Scientist: An arginine sits on a helix of our target, an anti-sigma factor antagonist from the FCB group of bacteria, between a cluster of serines and a hydrophobic patch.

The target's sequence is: MRIDIKWQREGDIAIAALLGRIDSSNSNHLLTMLEEGIEPSDRALLLDFEKVSFISSAGLRVCLILAKKLSGEGKAFEICSLSDLNREVVAVSGFDELIPVRDATEDALSSLQSS

The starting design, a 94-residue minibinder, is: MTLLEKEIALALKFLKTLGDKKILKKFKKDKKPVFYNSDGPFIDVTFRYPNDDDPKGGSIVLIFFFNYKDGILTLDYVLLIKSPDDIKFFDVNN

Predicted structure:
């Protein structure tokens, strides 16, 4: 099962638009792609979940690992565009208390640009 | 033992070594998770408790990250959130 990333940048904010499903079959590969795509000049990472139909335990674990890594590098990390189902999973699991969750890319960019 | 019972046993073992008597007491009193999710070997289990030390009435969130493969259950990570400014991450096997 495949997961793809479309990278964009707004200044020094890297935007990773995720496409597909995130599960245990692809989570290590996804983490590697995300780590390799982040540049030293990036101040922040935004994960865009608009095209992600499903977040599993493996997906939450990727987010946890990224949050810890980026915090250690002094970089901001936010996620956006969760479906109603995925938003509920993130909320009930408690992950939205660790990682800022925004409704849309524009909201997340406004947050990251004003900090 | 059921898988959940094994998971609770590992969680209890970790909490006993953590040295936080308040969270250990809350866990011993209420071992019912509010969230359980699994995918392949990865299992996430969330517990939520009132934070008696938070005047705003917030919650303590405790997330255990297990790996279960080939009949072997291990605890990989623990996330303990007492407030937006009091978040602890533990890499249990490191």
């Amino acid at each position: 099962m495949r997961i793809d990333i479309k990278w964009q940048r707004e200044g020094d904010i890297a935007i990773a638009a995720l496409l597909g499903r995130i599960d245990s079959s692809n989570s290590n590969h996804l983490l590697t792609m995300l780590e390799e795509g982040i540049e030293p000049s990036d101040r922040a990472l935004l994960l865009d979940f608009e095209k992600v139909s499903f977040i599993s335990s493996a997906g939450l674990r990727v987010c946890l690992i990224l949050a810890k890594k980026l915090s250690g590098e002094g970089k901001a990390f936010e996620i956006c565009s969760l479906s109603d189902l995925n938003r509920e999973v993130v909320a009930v699991s408690g992950f939205d208390e660790l990682i800022p969750v925004r409704d849309a890319t524009e909201d997340a960019l406004s947050s990251l640009q004003s900090s | 033992m059921t898988l959940l019972e094994k998971e609770i046993a590992l969680a209890l073992k970790f909490l006993k070594t953590l040295g936080d008597k308040k969270i250990l007491k809350k866990f011993k009193k209420d071992k019912k998770p509010v969230f359980y999710n699994s995918d392949g070997p990865f299992i996430d289990v969330t517990f939520r408790y009132p934070n008696d030390d938070d005047p705003k009435g917030g919650s303590i969130v405790l997330i255990f990250f297990f790996n279960y493969k080939d009949g072997i259950l291990t605890l990989d990570y623990v996330l303990l959130i007492k407030s937006p400014d009091d978040i602890k991450f533990f890499d249990v096997n490191n």

Colleague: Every structure and binding effect here is computed, not measured.

Scientist: What does p.Phe65Trp in the binder do to its affinity?

Colleague: It sharply lowers predicted affinity. Phe65, on the binder's third strand, rests against target Leu64 and Phe95. Tryptophan yields no reliable complex, perhaps because its larger ring doesn't fit there.

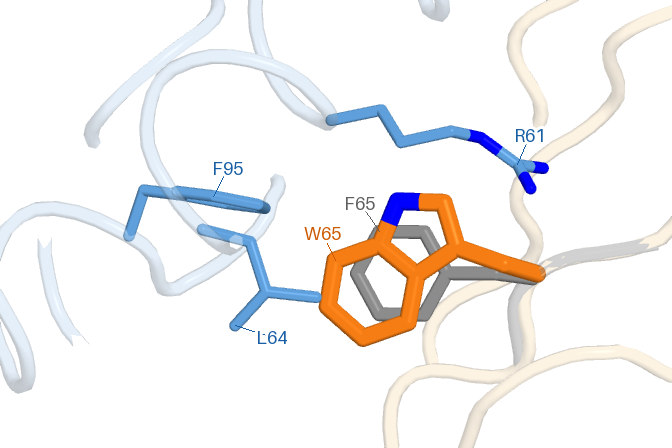
Binder p.Phe65Trp is overlaid on the earlier pose, with the old side chain gray, the new orange, and target Arg61, Leu64 and Phe95 blue. Here and below, any dashes link polar atoms that lie close in one sampled model; the discussion ignores those that don't recur across predictions.

Scientist: Do p.Phe66Tyr, p.Leu79His and p.Ile87Val together compromise recognition?

Colleague: Yes, severely, in the prediction. The binder's Phe66 backbone hydrogen-bonds to target Arg61, while its Leu79 and Ile87 meet target Leu64 and Leu98. The mutant has no convincing placement. Polar histidine may suit that leucine surface poorly, but no change is isolated.

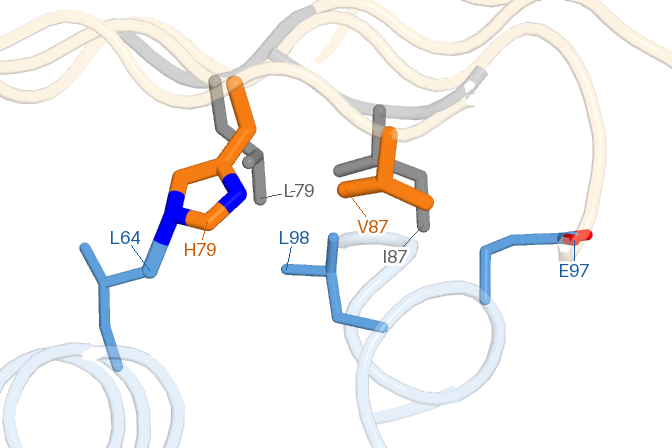
Binder p.Leu79His and p.Ile87Val appear with target Leu64, Glu97 and Leu98.

Scientist: Would p.Asn37Ala raise or lower binding?

Colleague: It is expected to raise it, and this becomes the running best. The first-strand asparagine hydrogen-bonds to target Ser57, which alanine only grazes. Binder Asp39 and Phe42 gain backbone hydrogen bonds to that serine, though binder Asp44 loses its bond there and binder Tyr77 leaves target Arg61. A smaller side chain may let the backbone settle against the serine.

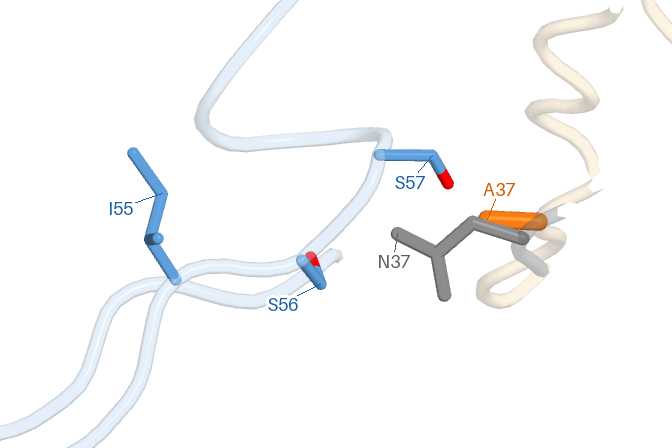
Binder p.Asn37Ala appears with target Ile55, Ser56 and Ser57.

Scientist: What is the expected outcome of p.Val34Ile, p.Ile81Tyr and p.Ile87His?

Colleague: Greatly impaired binding is predicted. Binder Val34, Ile81 and Ile87 touch target Val92, Glu97 and Leu98 respectively, the first only lightly. Rings may fit badly where the isoleucines sit, but without a dependable complex the cause stays open.

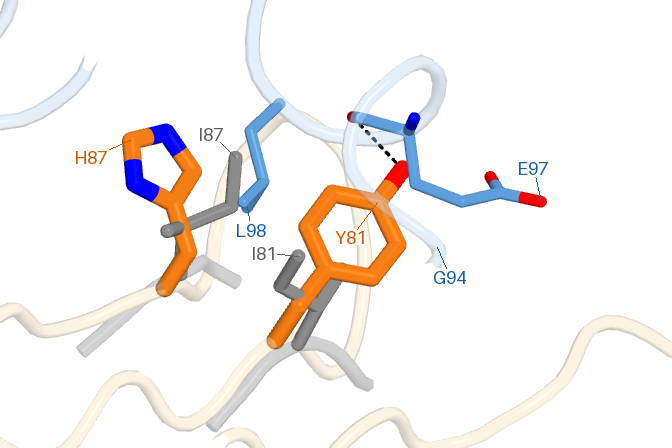
Binder p.Ile81Tyr and p.Ile87His appear with target Gly94, Glu97 and Leu98.

Scientist: Would you estimate that p.Phe66Glu improves, impairs or maintains binding?

Colleague: It strongly impairs modelled binding, leaving no clear docking arrangement. Binder Phe66 bonds to target Arg61 through its backbone, which glutamate could also do, so that contact doesn't explain it. The ring may support the binder's own fold.

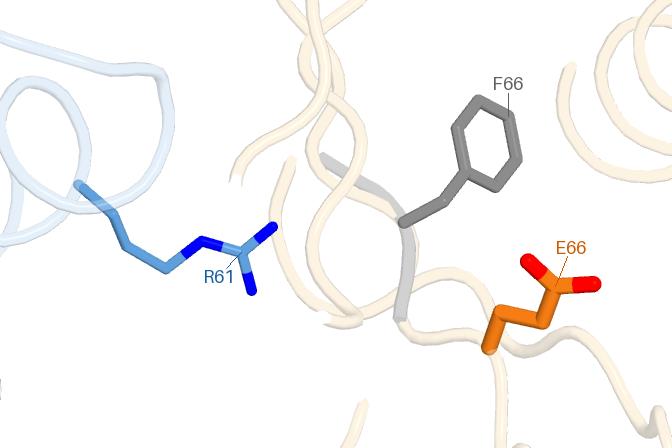
Binder p.Phe66Glu is overlaid on the earlier pose beside target Arg61.

Scientist: What does p.Val61Leu do to affinity?

Colleague: Computed affinity falls steeply. The third-strand valine lies against target Glu97, and leucine also reaches target Gly94. Binder Tyr77 regains target Arg61, but binder Asp44 loses a salt bridge to it, and binder Thr46 and Ile63 lose their packing against target Ser93 and Phe95. The extra bulk may shift the sheet.

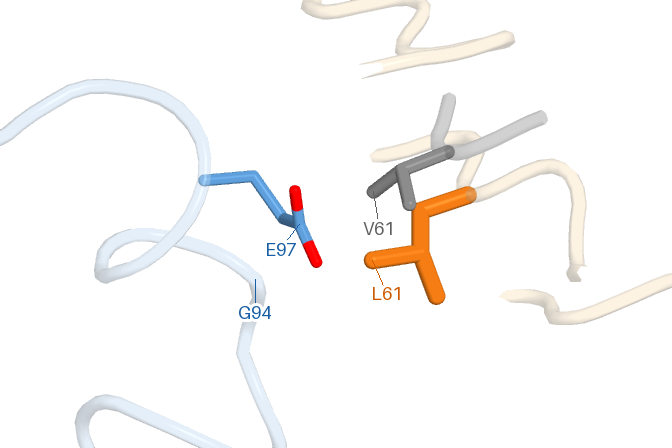
Binder p.Val61Leu appears with target Gly94 and Glu97.

Scientist: Do p.Phe35Ser, p.Ser38Asn and p.Asp76Trp compromise recognition?

Colleague: Yes, predicted recognition is far worse, with no trustworthy complex. Binder Phe35 covers target Leu60, Val89, Val92 and Ser93, a largely hydrophobic surface too broad for serine. However, the mutant also removes binder Asp76's salt bridge to target Arg61 and alters a residue brushing target Ser57, so the effects can't be separated.

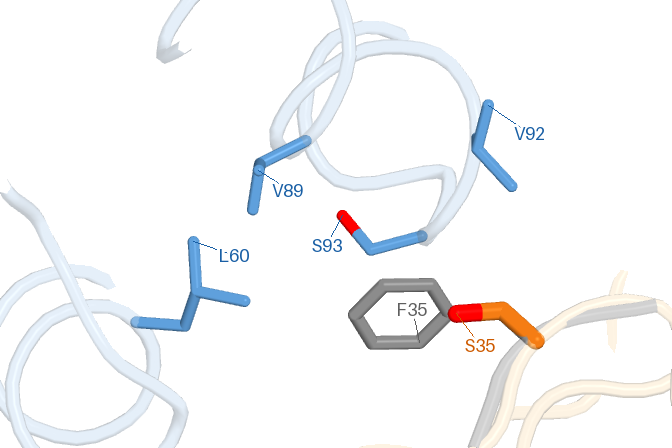
Binder p.Phe35Ser is overlaid on the earlier pose beside target Leu60, Val89, Val92 and Ser93.

Scientist: Would p.Asp39Asn, p.Tyr77Phe and p.Ile87Tyr raise or lower binding?

Colleague: They are expected to lower it greatly, and the mutant's placement is uncertain. Binder Asp39 hydrogen-bonds to target Ser24, Ser56 and Ser57. Asparagine would ease repulsion from nearby target Asp23 but may accept hydrogen bonds less well. The other changes, facing target Leu64 and Leu98, could matter as much.

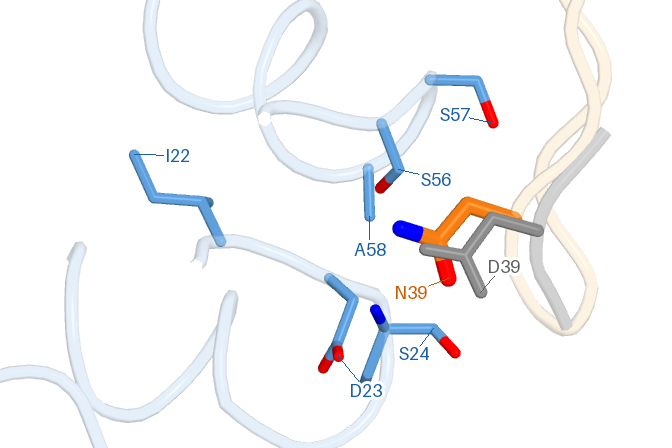
Binder p.Asp39Asn is overlaid on the earlier pose beside target Asp23, Ser24, Ser56 and Ser57.

Scientist: What outcome do you expect for p.Asp44Val?

Colleague: Predicted binding is much improved, making this the running best. On the second strand, both side chains press against target Ser57. Valine gives up the salt bridge to target Arg61, and binder Phe66 and Asp76 lose their bonds to that arginine too. Burying a carboxylate means stripping away its water, which may cost more here than those bonds repay.

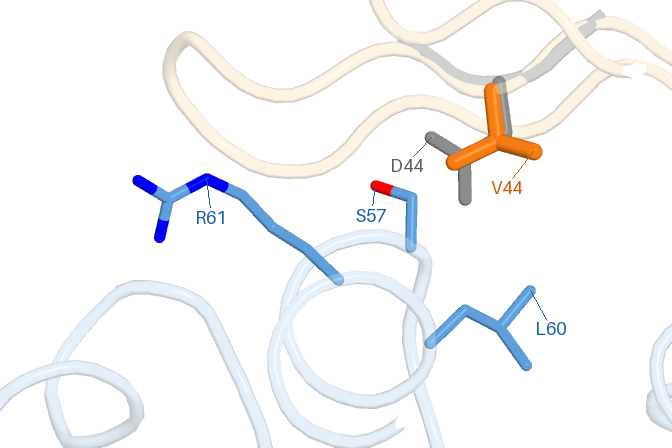
Binder p.Asp44Val appears with target Ser57, Leu60 and Arg61.

Scientist: Do p.Phe65Ile, p.Leu79Ala and p.Phe90Trp improve, impair or maintain binding?

Colleague: They improve modelled binding, and all three join the running best. Binder Ile65 keeps target Leu64 and trades target Phe95 for Arg61. Alanine only skims target Leu64 and Leu98, where leucine packs, and tryptophan brushes target Lys68, where phenylalanine has no steady contact. Binder Ile63, Tyr77 and Phe89 gain target Leu64, Ile65 and Ala67 respectively, while some other contacts lapse. Smaller side chains may let the sheet reseat on the helix, though no single change can take credit.

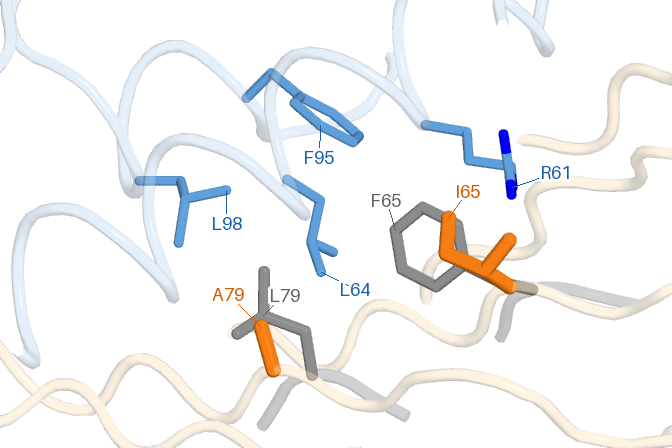
Binder p.Phe65Ile and p.Leu79Ala appear with target Arg61, Leu64, Phe95 and Leu98.

Scientist: What does p.Val44His do to affinity?

Colleague: It lowers predicted affinity. Histidine exchanges valine's contact with target Ser57 for target Leu60 and Phe95. Since aspartate also trails valine, this position seems to prefer something compact and nonpolar.

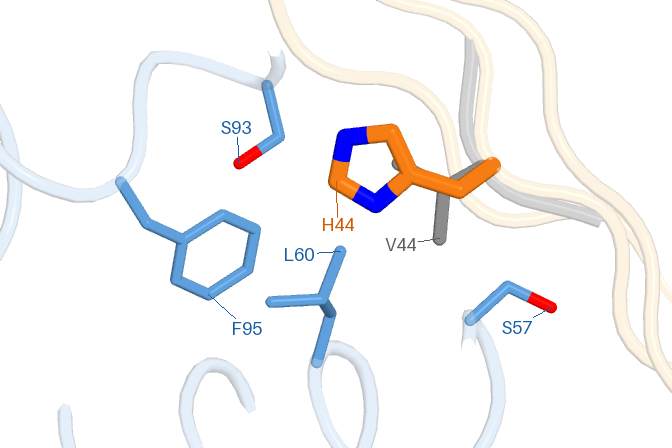
Binder p.Val44His appears with target Ser57, Leu60, Ser93 and Phe95.

Scientist: Do p.Asp39Glu, p.Ile43Leu and p.Ile87Val compromise recognition?

Colleague: No, computed recognition is about the same, and the running best stays. Glutamate keeps aspartate's hydrogen bonds to the target's serines, suggesting either carboxylate serves. Binder position 43 still only grazes target Ser57. Valine loosens the contact with target Leu98, while binder Phe35 and Val44 pick up target Val89 and Leu60.

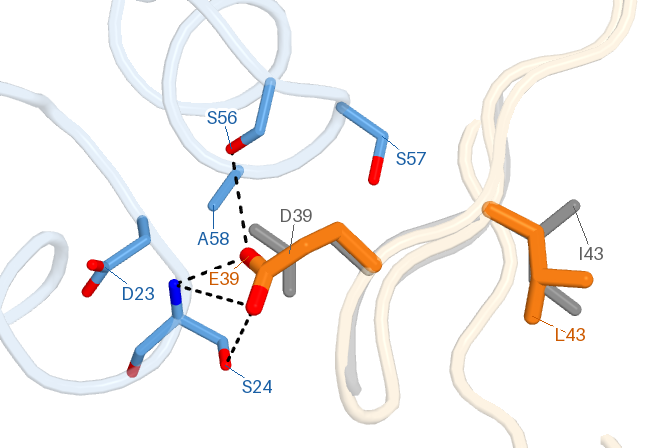
Binder p.Asp39Glu and p.Ile43Leu appear with target Asp23, Ser24, Ser56 and Ser57.

Scientist: Would p.Leu12Glu, p.Ser38Gln and p.Pro55Gly raise or lower binding?

Colleague: Neither is expected, so they aren't kept. Binder positions 12, in a helix, and 55, in a loop, make no lasting target contact before or after. Glutamine, like the serine it replaces, merely brushes target Ser57.

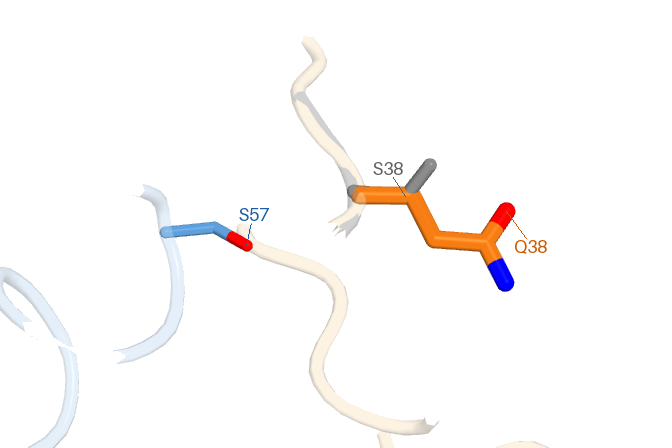
Binder p.Ser38Gln appears with target Ser57.

Scientist: How should p.Ile65Tyr compare with the running best?

Colleague: Predicted binding is heavily impaired. The binder's isoleucine lies against target Arg61 and Leu64. Tyrosine keeps the arginine and hydrogen-bonds to the backbone of target Ser57, but both it and binder Ile63 lose target Leu64. Taken with tryptophan, this suggests that anything larger than phenylalanine disturbs the packing.

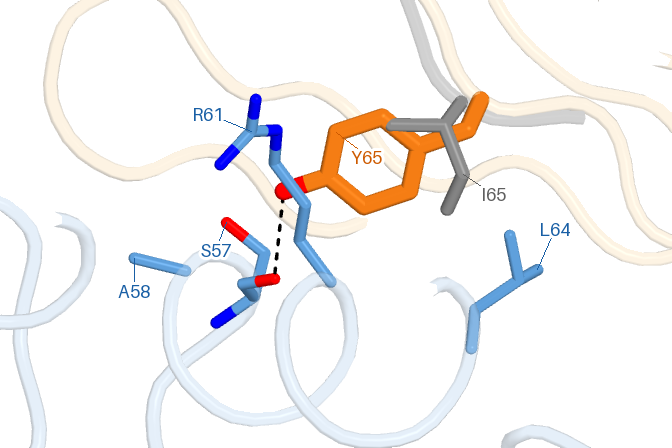
Binder p.Ile65Tyr appears with target Ser57, Ala58, Arg61 and Leu64.

Scientist: What is your estimate for p.Arg48Glu, p.Tyr77Glu and p.Ala79Lys?

Colleague: They severely impair modelled binding, and no credible complex emerges. Binder Arg48 forms a salt bridge with target Glu97, which glutamate would repel. The other changes put charges where binder Tyr77 meets target Leu64 and Ile65, and binder Ala79 skims target Leu64 and Leu98. Any of these could contribute.

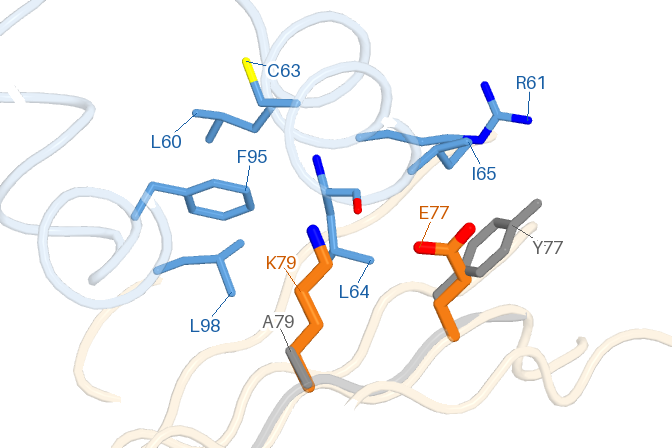
Binder p.Tyr77Glu and p.Ala79Lys are overlaid on the earlier pose beside target Arg61, Leu64, Ile65 and Leu98.

Scientist: What do p.Gly58Ser, p.Tyr77Lys and p.Ser83Asn do to affinity?

Colleague: Predicted affinity holds about steady, so the running best stands. Lysine preserves tyrosine's contacts with target Leu64 and Ile65, plausibly through its long hydrocarbon stem. Binder positions 58 and 83 stay off the interface. Binder Asp91 gains a salt bridge to target Lys68, and binder Phe35 reaches target Val89, without net benefit.

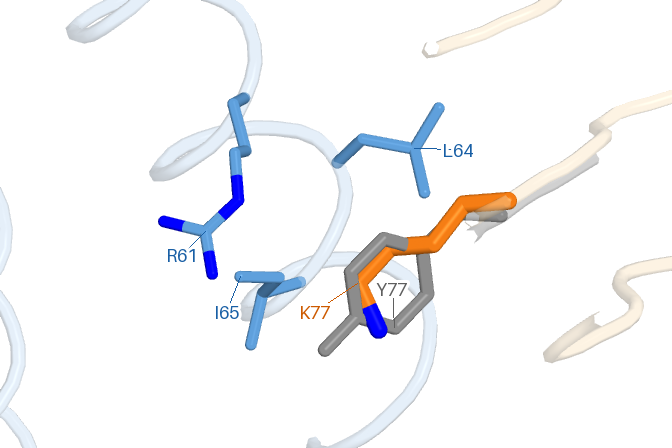
Binder p.Tyr77Lys appears with target Arg61, Leu64 and Ile65.

Scientist: Which design ranks best overall?

Colleague: The one carrying p.Asn37Ala, p.Asp44Val, p.Phe65Ile, p.Leu79Ala and p.Phe90Trp. It is predicted to bind far better than the start, with a confidently modelled interface.

Its sequence is: MTLLEKEIALALKFLKTLGDKKILKKFKKDKKPVFYASDGPFIVVTFRYPNDDDPKGGSIVLIFIFNYKDGILTLDYVALIKSPDDIKFWDVNN

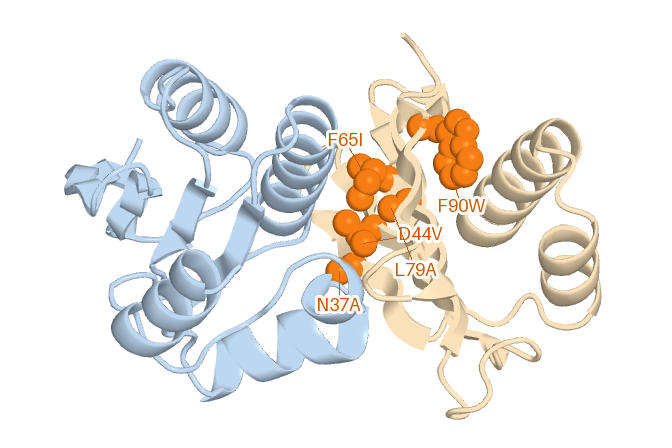
The final complex shows the target pale blue, the binder pale orange, and side chains that differ from the start as orange spheres.

Scientist: So what does this target want from a binder?

Colleague: The predictions favor a mostly hydrophobic sheet with a few polar anchors. Those anchors are a carboxylate at binder position 39 for target Ser24 and Ser56, binder Thr46 for the backbone of target Ser93, and binder Arg48 for target Glu97. The binder's Phe35, Phe42, Ile63, Ile81, Ile87 and Phe89 supply much of the packing, with tyrosine or lysine at its position 77.

The clearest gains come from small nonpolar binder residues facing target Ser57: alanine at 37 and valine at 44. Binder Ile65, Ala79 and Trp90 are favored as a set. In the binder, the predictions argue against leucine at 61, tyrosine or tryptophan at 65, glutamate at 66, and aspartate or histidine at 44, even when the larger or more polar residue offers an extra contact.